Engineer: The target is a DUF4252 domain-containing protein from unclassified Prevotellaceae, possibly a single domain of it: MKRLVILLAFTACQLFAMAQKELHIGPLFEGKIVPHDQMVETRVRGRSLSKYGLTYFHSLRFEPSGKEEKTLKKLLKEDMAERASQEYKCYIDDEKDLYQVFMQLPAVNGKNRMLCYKQHYDRVLVIYMEGPGASFNTLEKMSNK

The starting antibody Fv is: VH: EVQLVESGGGLIQPGGSLRLSCAASGLTLSEYTMSWVRQAPGKGLEWVSVINKSGKTLYADSVKGRFTISRDNSKNTLYLQMNSLRAEDTAVYYCARTQIIDPSWGQGTLVTVSS VL: DIQMTQSPSSLSASVGDRVTITCQASQDINQFLNWYQQKPGKAPKLLIYDASHLQTGVPSRFSGSGSGTDFTFTISSLQPEDIATYYCQQRYTRPLTFGQGTRLEIK

Backbone model:
Amino acid sequence: MKRLVILLAFTACQLFAMAQKELHIGPLFEGKIVPHDQMVETRVRGRSLSKYGLTYFHSLRFEPSGKEEKTLKKLLKEDMAERASQEYKCYIDDEKDLYQVFMQLPAVNGKNRMLCYKQHYDRVLVIYMEGPGASFNTLEKMSNK
Amino acid sequence: EVQLVESGGGLIQPGGSLRLSCAASGLTLSEYTMSWVRQAPGKGLEWVSVINKSGKTLYADSVKGRFTISRDNSKNTLYLQMNSLRAEDTAVYYCARTQIIDPSWGQGTLVTVSS
Amino acid sequence: DIQMTQSPSSLSASVGDRVTITCQASQDINQFLNWYQQKPGKAPKLLIYDASHLQTGVPSRFSGSGSGTDFTFTISSLQPEDIATYYCQQRYTRPLTFGQGTRLEIK
Repeated sequence: MKRLVILLAFTACQLFAMAQKELHIGPLFEGKIVPHDQMVETRVRGRSLSKYGLTYFHSLRFEPSGKEEKTLKKLLKEDMAERASQEYKCYIDDEKDLYQVFMQLPAVNGKNRMLCYKQHYDRVLVIYMEGPGASFNTLEKMSNK
Repeated sequence: EVQLVESGGGLIQPGGSLRLSCAASGLTLSEYTMSWVRQAPGKGLEWVSVINKSGKTLYADSVKGRFTISRDNSKNTLYLQMNSLRAEDTAVYYCARTQIIDPSWGQGTLVTVSS
Repeated sequence: DIQMTQSPSSLSASVGDRVTITCQASQDINQFLNWYQQKPGKAPKLLIYDASHLQTGVPSRFSGSGSGTDFTFTISSLQPEDIATYYCQQRYTRPLTFGQGTRLEIK
């Protein structure tokens, strides 16, 4: 009983660590593609997210070098290639200089898990989020904030 | 350490031409969007031109058709070719990487256009 | 192009005063507004990025706030070394345009 309670206390960290291993782009969250000091990182959890159906939200904002950008897009393409067509959406608008990838990860313990990569000009936003209400609609809404 | 060093400024008569150079160290210019920004004496900062990572360029209306931004990746140097110079082009010209959280600016080079 | 309008154009204040400068964008730029300080003969120095984030090494008396079209830059207690011209700059879309500047002097 006590071991089960302790394991449940680390569930959010465990789900995020699983997402990092599932994805080729996962090392980005460890500062292994873009250094941490070049990124603005936001982590939110708790009751402020409940109105969105979320339990955890983690974003990274940065402006990658040309080399870093090529690496990220290559890894995103590998991640999309490993998914069924309904498990991701990719939007490219060359006139607006906009590139967006939205991916669904397997749900764990009734929590949906979502990842977004959005680039507008040089500016990149990456979002990982989880919760019973996490969906493409929720993810698209959060990516526009 | 990122350093941007402008050169090529000087005194020139109206209608003349100058080429400004910006030598970069501590970064590879082709990896970033780079800009020229100018400041007339006693005036504010004015955006002049930008070249993005893919080589696409954009110019302020006041310099279109007269100025050309370019870079030489083998020399890691950014250029601003300025033709048909006018008195209104008199300014300190800065080379800058400003589309990033931690921007870099050169020290500036003065261009004076006067009879 | 996004037009950036600063207020006031110039301002005099005493050491220790709270100084406020505003910047208005001609369209929604989200949070993507920077504040620069420029001293005579020097290149601009970034103080605040993306509306409210203090750049490394910048004193805590400097702050910024706002989103959308209306932004505020504040010096909580003016110091003699803060004599400079201050510029806002939007980095939302190209070209990255500047406000016309605010010249700050000590009385």

Where does it sit?

Analyst: It covers a largely polar site that includes Asp37 to Val40, Arg61 to Glu69, and His120 to Arg123. Antibody residues carry H: or L: for the heavy or light chain, target residues have no prefix, and numbering is sequential along each chain. All structures and binding effects here are computed, not measured.

Engineer: What does L:L96Y do in CDR-L3?

Analyst: It is predicted to improve binding and becomes the baseline. Leucine has no stable contact, whereas the larger tyrosine just reaches Tyr121 and Arg123, perhaps filling spare room. Nearby, L:Thr93 loses its hydrogen bond to Tyr121 and L:Arg94 its salt bridge with Asp97, while H:Lys56 gains a bond to the Asp94 backbone.

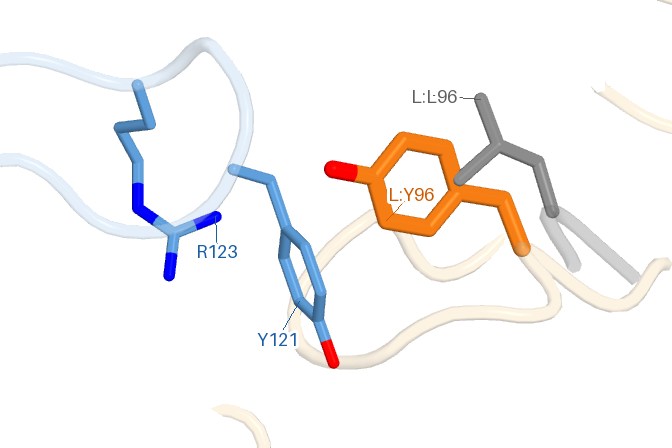
L:L96Y beside Tyr121 and Arg123, with the old side chain gray, the new one orange and target residues blue. Throughout, dashed lines are the polar contacts of just the one model drawn; only those that persist from model to model count as bonds in the text.

Engineer: And H:T33V in CDR-H1?

Analyst: The modelled interface deteriorates. Threonine hydrogen-bonds to Asp122, while the similarly sized valine only rests against Tyr121 and Asp122. The salt bridge from H:Lys53 to Asp122 also goes. That carboxylate probably needs a polar partner.

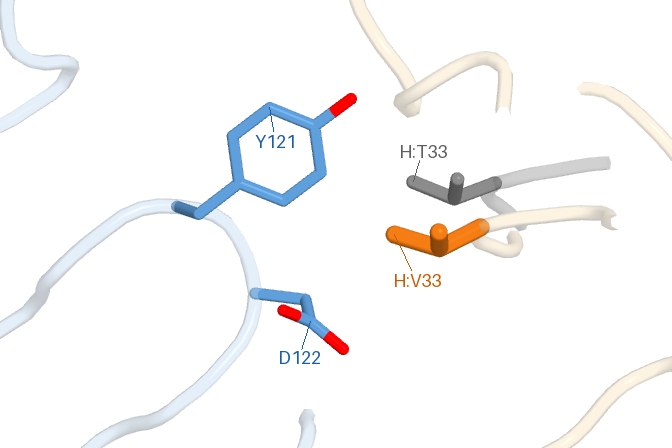
H:T33V with Tyr121 and Asp122.

Engineer: What about H:K53T in CDR-H2?

Analyst: This mutant is far less likely to bind, by the model. Lysine bridges Glu69 and Asp122 and hydrogen-bonds to the Pro64 backbone. Short, neutral threonine merely grazes Gly66 and Glu69, so this acidic patch seems to need reach and positive charge.

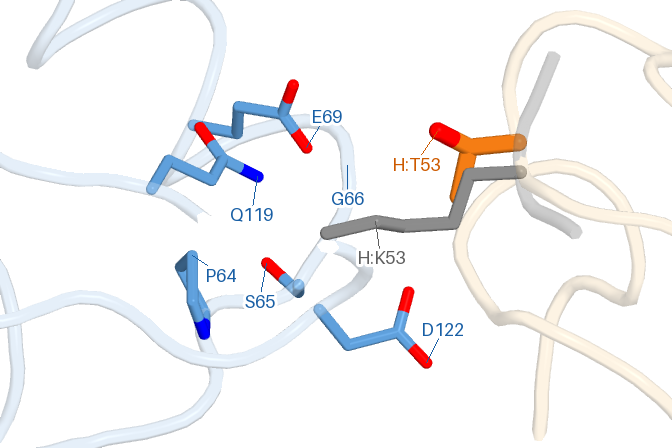
H:K53T among Pro64, Gly66, Glu69 and Asp122.

Engineer: How does H:Y32N+L:T93I fare?

Analyst: It is predicted to be harmless but no help, so the baseline stays. In CDR-H1, asparagine gives up the tyrosine's contact with Ser65. In CDR-L3, isoleucine brushes His120 and Tyr121, where threonine already does little. Neither position looks critical, though new contacts from L:Arg91 and L:Tyr96 to Arg123 could mask a loss.

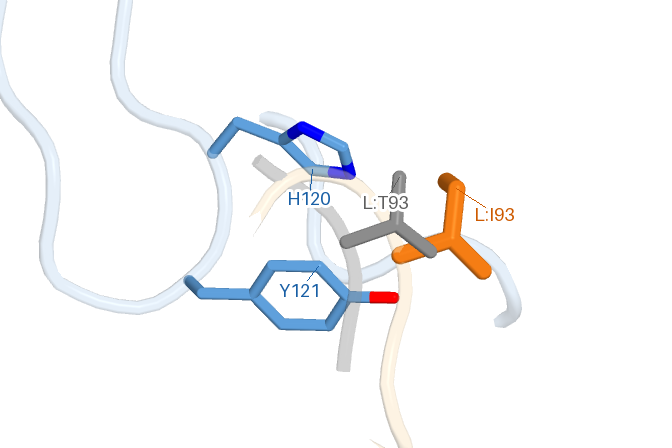
L:T93I near His120 and Tyr121.

Engineer: L:R94K keeps the charge in CDR-L3. What happens?

Analyst: It is computed to be unfavorable. Both residues lie against Tyr121 and form a salt bridge with Asp122, so the local contacts don't explain it. Arginine's flat guanidinium may suit the ring better, or the cost may lie in lost bonds from H:Ile100 to Glu63 and H:Lys56 to Asp94.

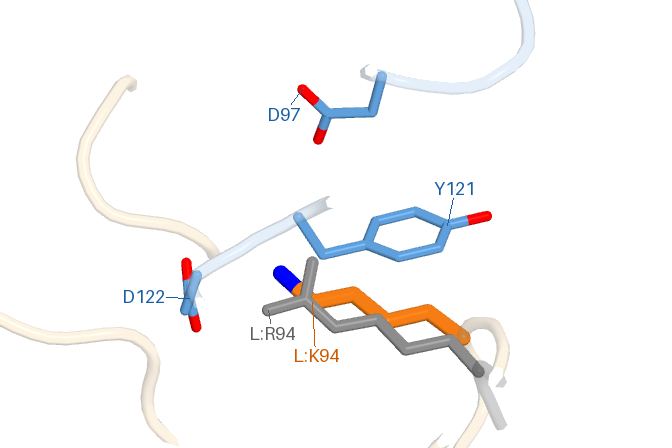
L:R94K with Asp97, Tyr121 and Asp122.

Engineer: What comes of L:Y49I+L:H53N+L:Y96F?

Analyst: The modelled interface is about as good as before, and the edits aren't kept. Framework residue L:Tyr49 and, more faintly, L:His53 in CDR-L2 touch Val40, and their replacements do not. L:Phe96 sits against Tyr121, which suggests that the ring matters more than the hydroxyl there.

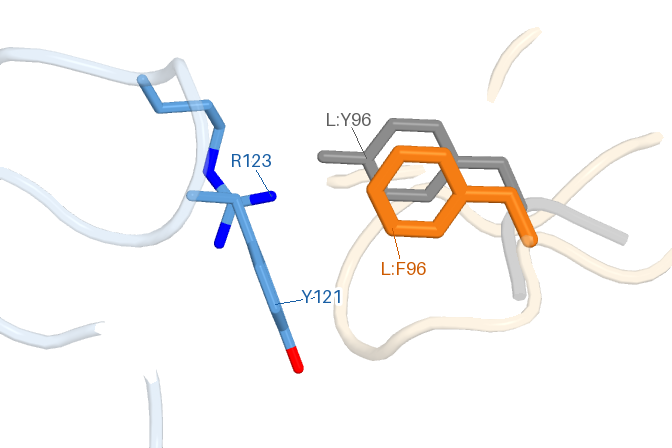
L:Y96F beside Tyr121 and Arg123.

Engineer: And H:I100L+L:Q31F?

Analyst: The pair is predicted to be helpful and joins the baseline. In CDR-H3, leucine keeps isoleucine's packing and backbone hydrogen bond with Glu63. In CDR-L1, phenylalanine lies against Arg61, which glutamine hardly reaches, and H:Ile101 picks up Met39. An aromatic ring is a good partner for arginine, but neither edit is tested alone.

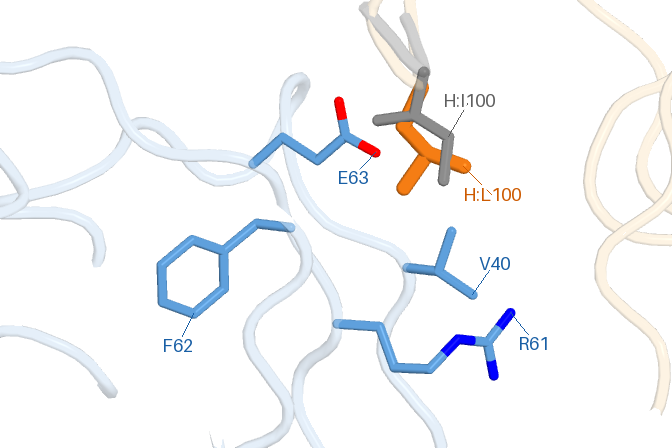
H:I100L near Val40, Arg61, Phe62 and Glu63.

Engineer: What does L:R91P do in CDR-L3?

Analyst: It is predicted to impair binding. The backbone hydrogen bond to Arg123 survives, but the salt bridge with Glu63 is gone, as is the bond from H:Asp102 to Gln38. Losing a charge partner for Glu63 is the likely cost.

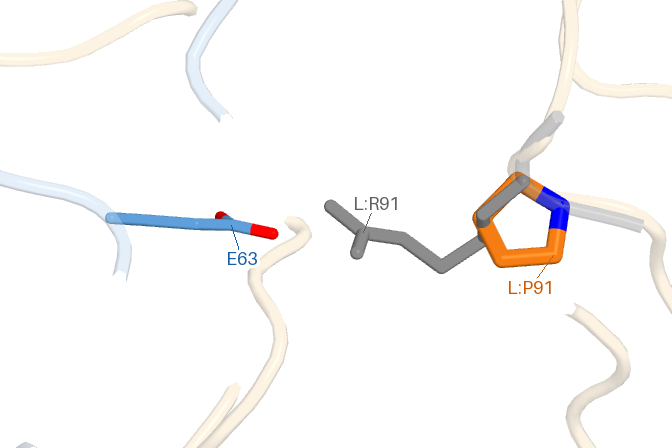
L:R91P with Glu63.

Engineer: How about H:T33R+H:I101H+L:F32W?

Analyst: The modelled interface deteriorates sharply. H:Arg33 replaces a hydrogen bond to Asp122 with salt bridges to Glu63 and Asp122. H:His101 in CDR-H3 bonds to the Gln38 backbone but loses Met39, and L:Trp32 in CDR-L1 meets Arg123 as phenylalanine does. These contacts look reasonable and don't explain the drop. Crowding is possible, but no single edit can be blamed.

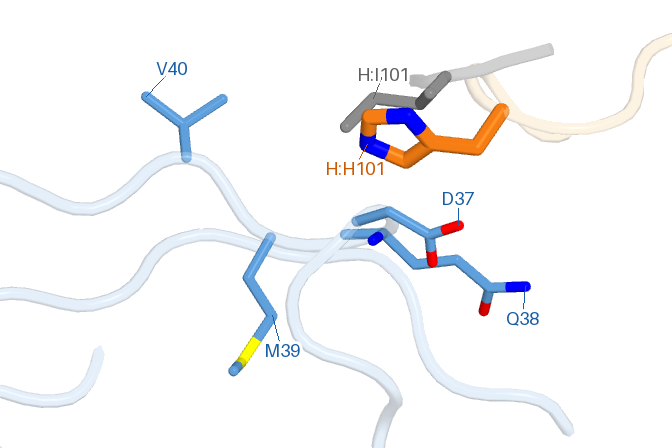
H:I101H beside Asp37, Gln38, Met39 and Val40.

Engineer: What is the result for H:Q99M+L:N30M?

Analyst: It is computed to be strongly unfavorable, and the antibody can't be placed reliably. In the baseline, H:Gln99 in CDR-H3 skims Gln38 and Glu63, and L:Asn30 in CDR-L1 hydrogen-bonds to the Lys145 backbone. Methionine lacks their amide groups, which may matter at either position.

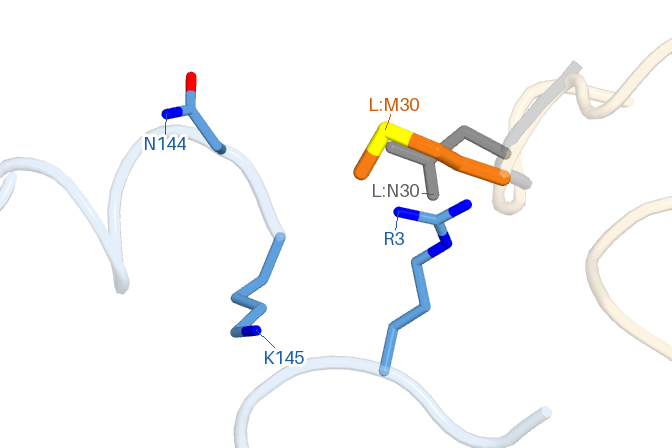
L:N30M near Asn144 and Lys145, overlaid on the baseline's pose.

Engineer: And L:Y92P in CDR-L3?

Analyst: The mutant is less likely to bind, by the model. Tyrosine and proline both make a backbone hydrogen bond to Arg123, so the contacts give no reason. Proline may distort the loop.

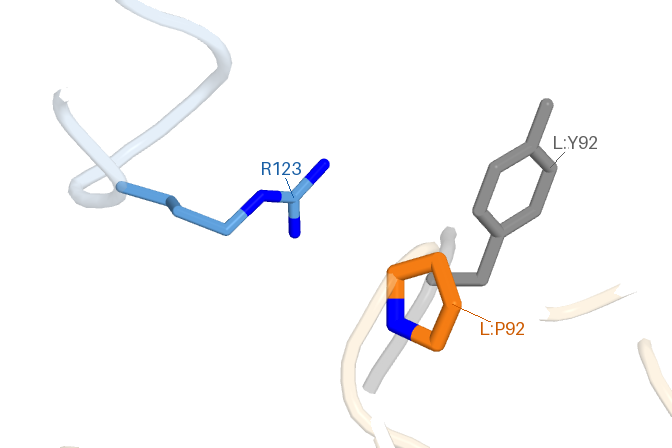
L:Y92P with Arg123.

Engineer: What about H:E31V+L:N30G+L:Y49W?

Analyst: That is predicted to impair binding severely, leaving no trustworthy pose. In the baseline, H:Glu31 in CDR-H1 nestles against Gly66 and Lys67 and hydrogen-bonds to their backbone. Valine has no polar side chain for that, glycine removes the amide facing Lys145, and tryptophan adds bulk by Val40. Any of these could contribute.

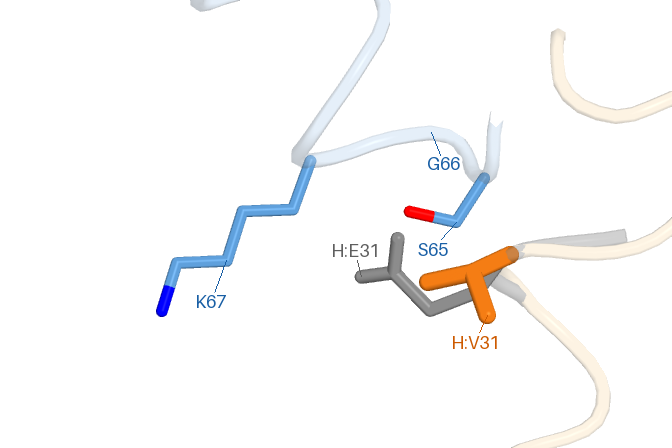
H:E31V near Ser65, Gly66 and Lys67, overlaid on the baseline's pose.

Engineer: How does H:I101K+L:N30R+L:Y92R turn out?

Analyst: The modelled interface improves, making this the baseline. Where isoleucine only leans on Gln38 and Met39, H:Lys101 hydrogen-bonds to the backbone of Asp37 and Met39. L:Arg30 keeps the Lys145 backbone bond and adds Asn144, despite the like charge of Lys118 nearby. L:Arg92 retains the backbone bond to Arg123, and L:Tyr96 gains a bond to that residue. Long donors reaching backbone carbonyls plausibly help, though the credit belongs to the set.

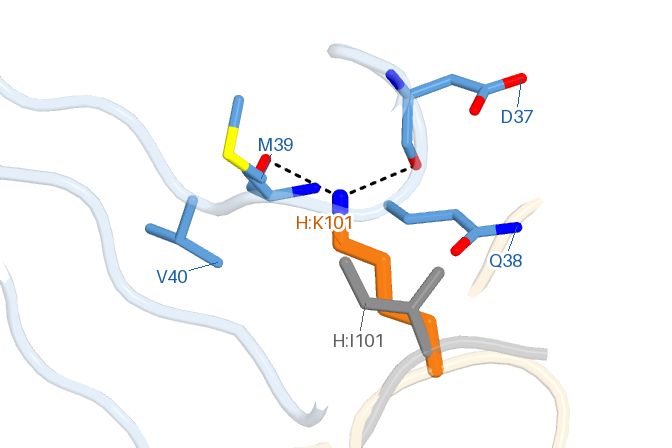
H:I101K beside Asp37, Gln38, Met39 and Val40.

Engineer: What does H:T33V+L:R91D do?

Analyst: It is predicted to be very harmful, and no dependable pose emerges. Valine again removes the hydroxyl that serves Asp122, while aspartate puts a negative charge where arginine pairs with Glu63. The drop is larger than for H:T33V alone on an earlier baseline, which is consistent with added repulsion.

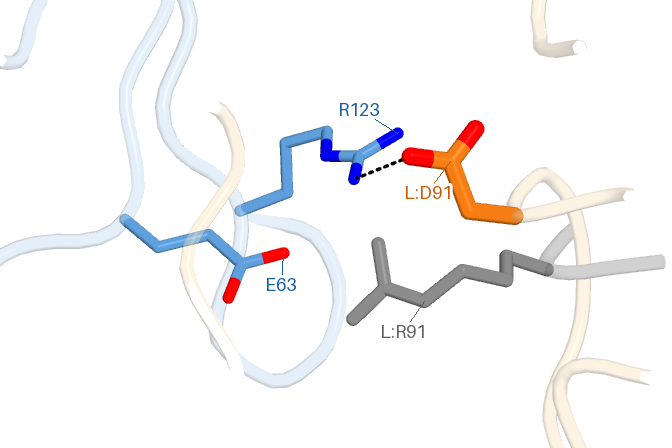
L:R91D with Glu63 and Arg123.

Engineer: And H:S54K+L:T93D?

Analyst: It is computed to be about neutral, so the baseline stands. H:Ser54 in CDR-H2 has no lasting contact, and lysine there only brings a like charge near Lys73. L:Asp93 is as marginal as threonine, grazing His120 and Tyr121, and the bond from L:Tyr96 to Arg123 lapses.

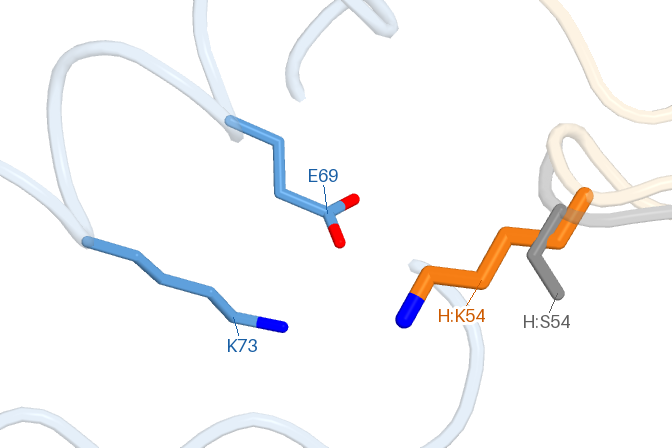
H:S54K near Glu69 and Lys73.

Engineer: Which design comes out best overall?

Analyst: The one carrying H:I100L+H:I101K+L:N30R+L:Q31F+L:Y92R+L:L96Y. It has a confidently modelled interface and is predicted to bind far better than the start.

Its sequence is: VH: EVQLVESGGGLIQPGGSLRLSCAASGLTLSEYTMSWVRQAPGKGLEWVSVINKSGKTLYADSVKGRFTISRDNSKNTLYLQMNSLRAEDTAVYYCARTQLKDPSWGQGTLVTVSS VL: DIQMTQSPSSLSASVGDRVTITCQASQDIRFFLNWYQQKPGKAPKLLIYDASHLQTGVPSRFSGSGSGTDFTFTISSLQPEDIATYYCQQRRTRPYTFGQGTRLEIK

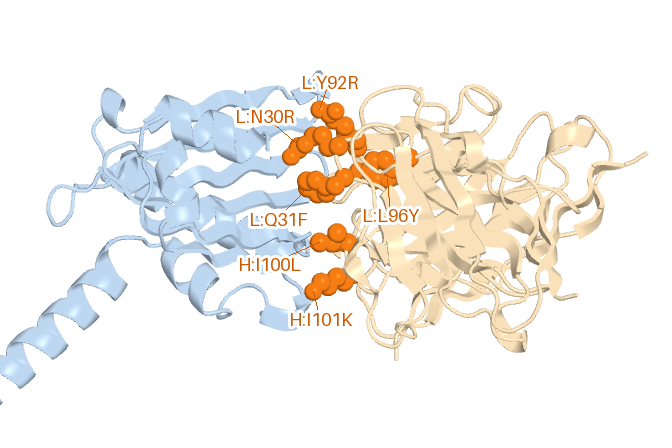
The final complex, with the target pale blue, the binder pale orange and side chains that differ from the start as orange spheres.

Engineer: So what does this target want from a binder?

Analyst: The predictions favor positive and polar partners for its acidic residues: H:Lys53 for Glu69 and Asp122, L:Arg91 for Glu63, L:Arg94 for Asp122 and Tyr121, and the small hydroxyl of H:Thr33 for Asp122. They also favor an aromatic ring at L:96, against Tyr121.

With evidence only from combined edits, they favor L:Phe31 against Arg61, H:Leu100 by Phe62 and Glu63, and hydrogen bonds to exposed target backbone from H:Lys101, L:Arg30 and H:Glu31. H:32, H:54 and L:93 appear tolerant.

The things to avoid are threonine at H:53, valine at H:33, lysine at L:94, proline at L:91 or L:92, and probably an acid facing Glu63. Extra salt bridges alone are no guarantee of better predicted binding.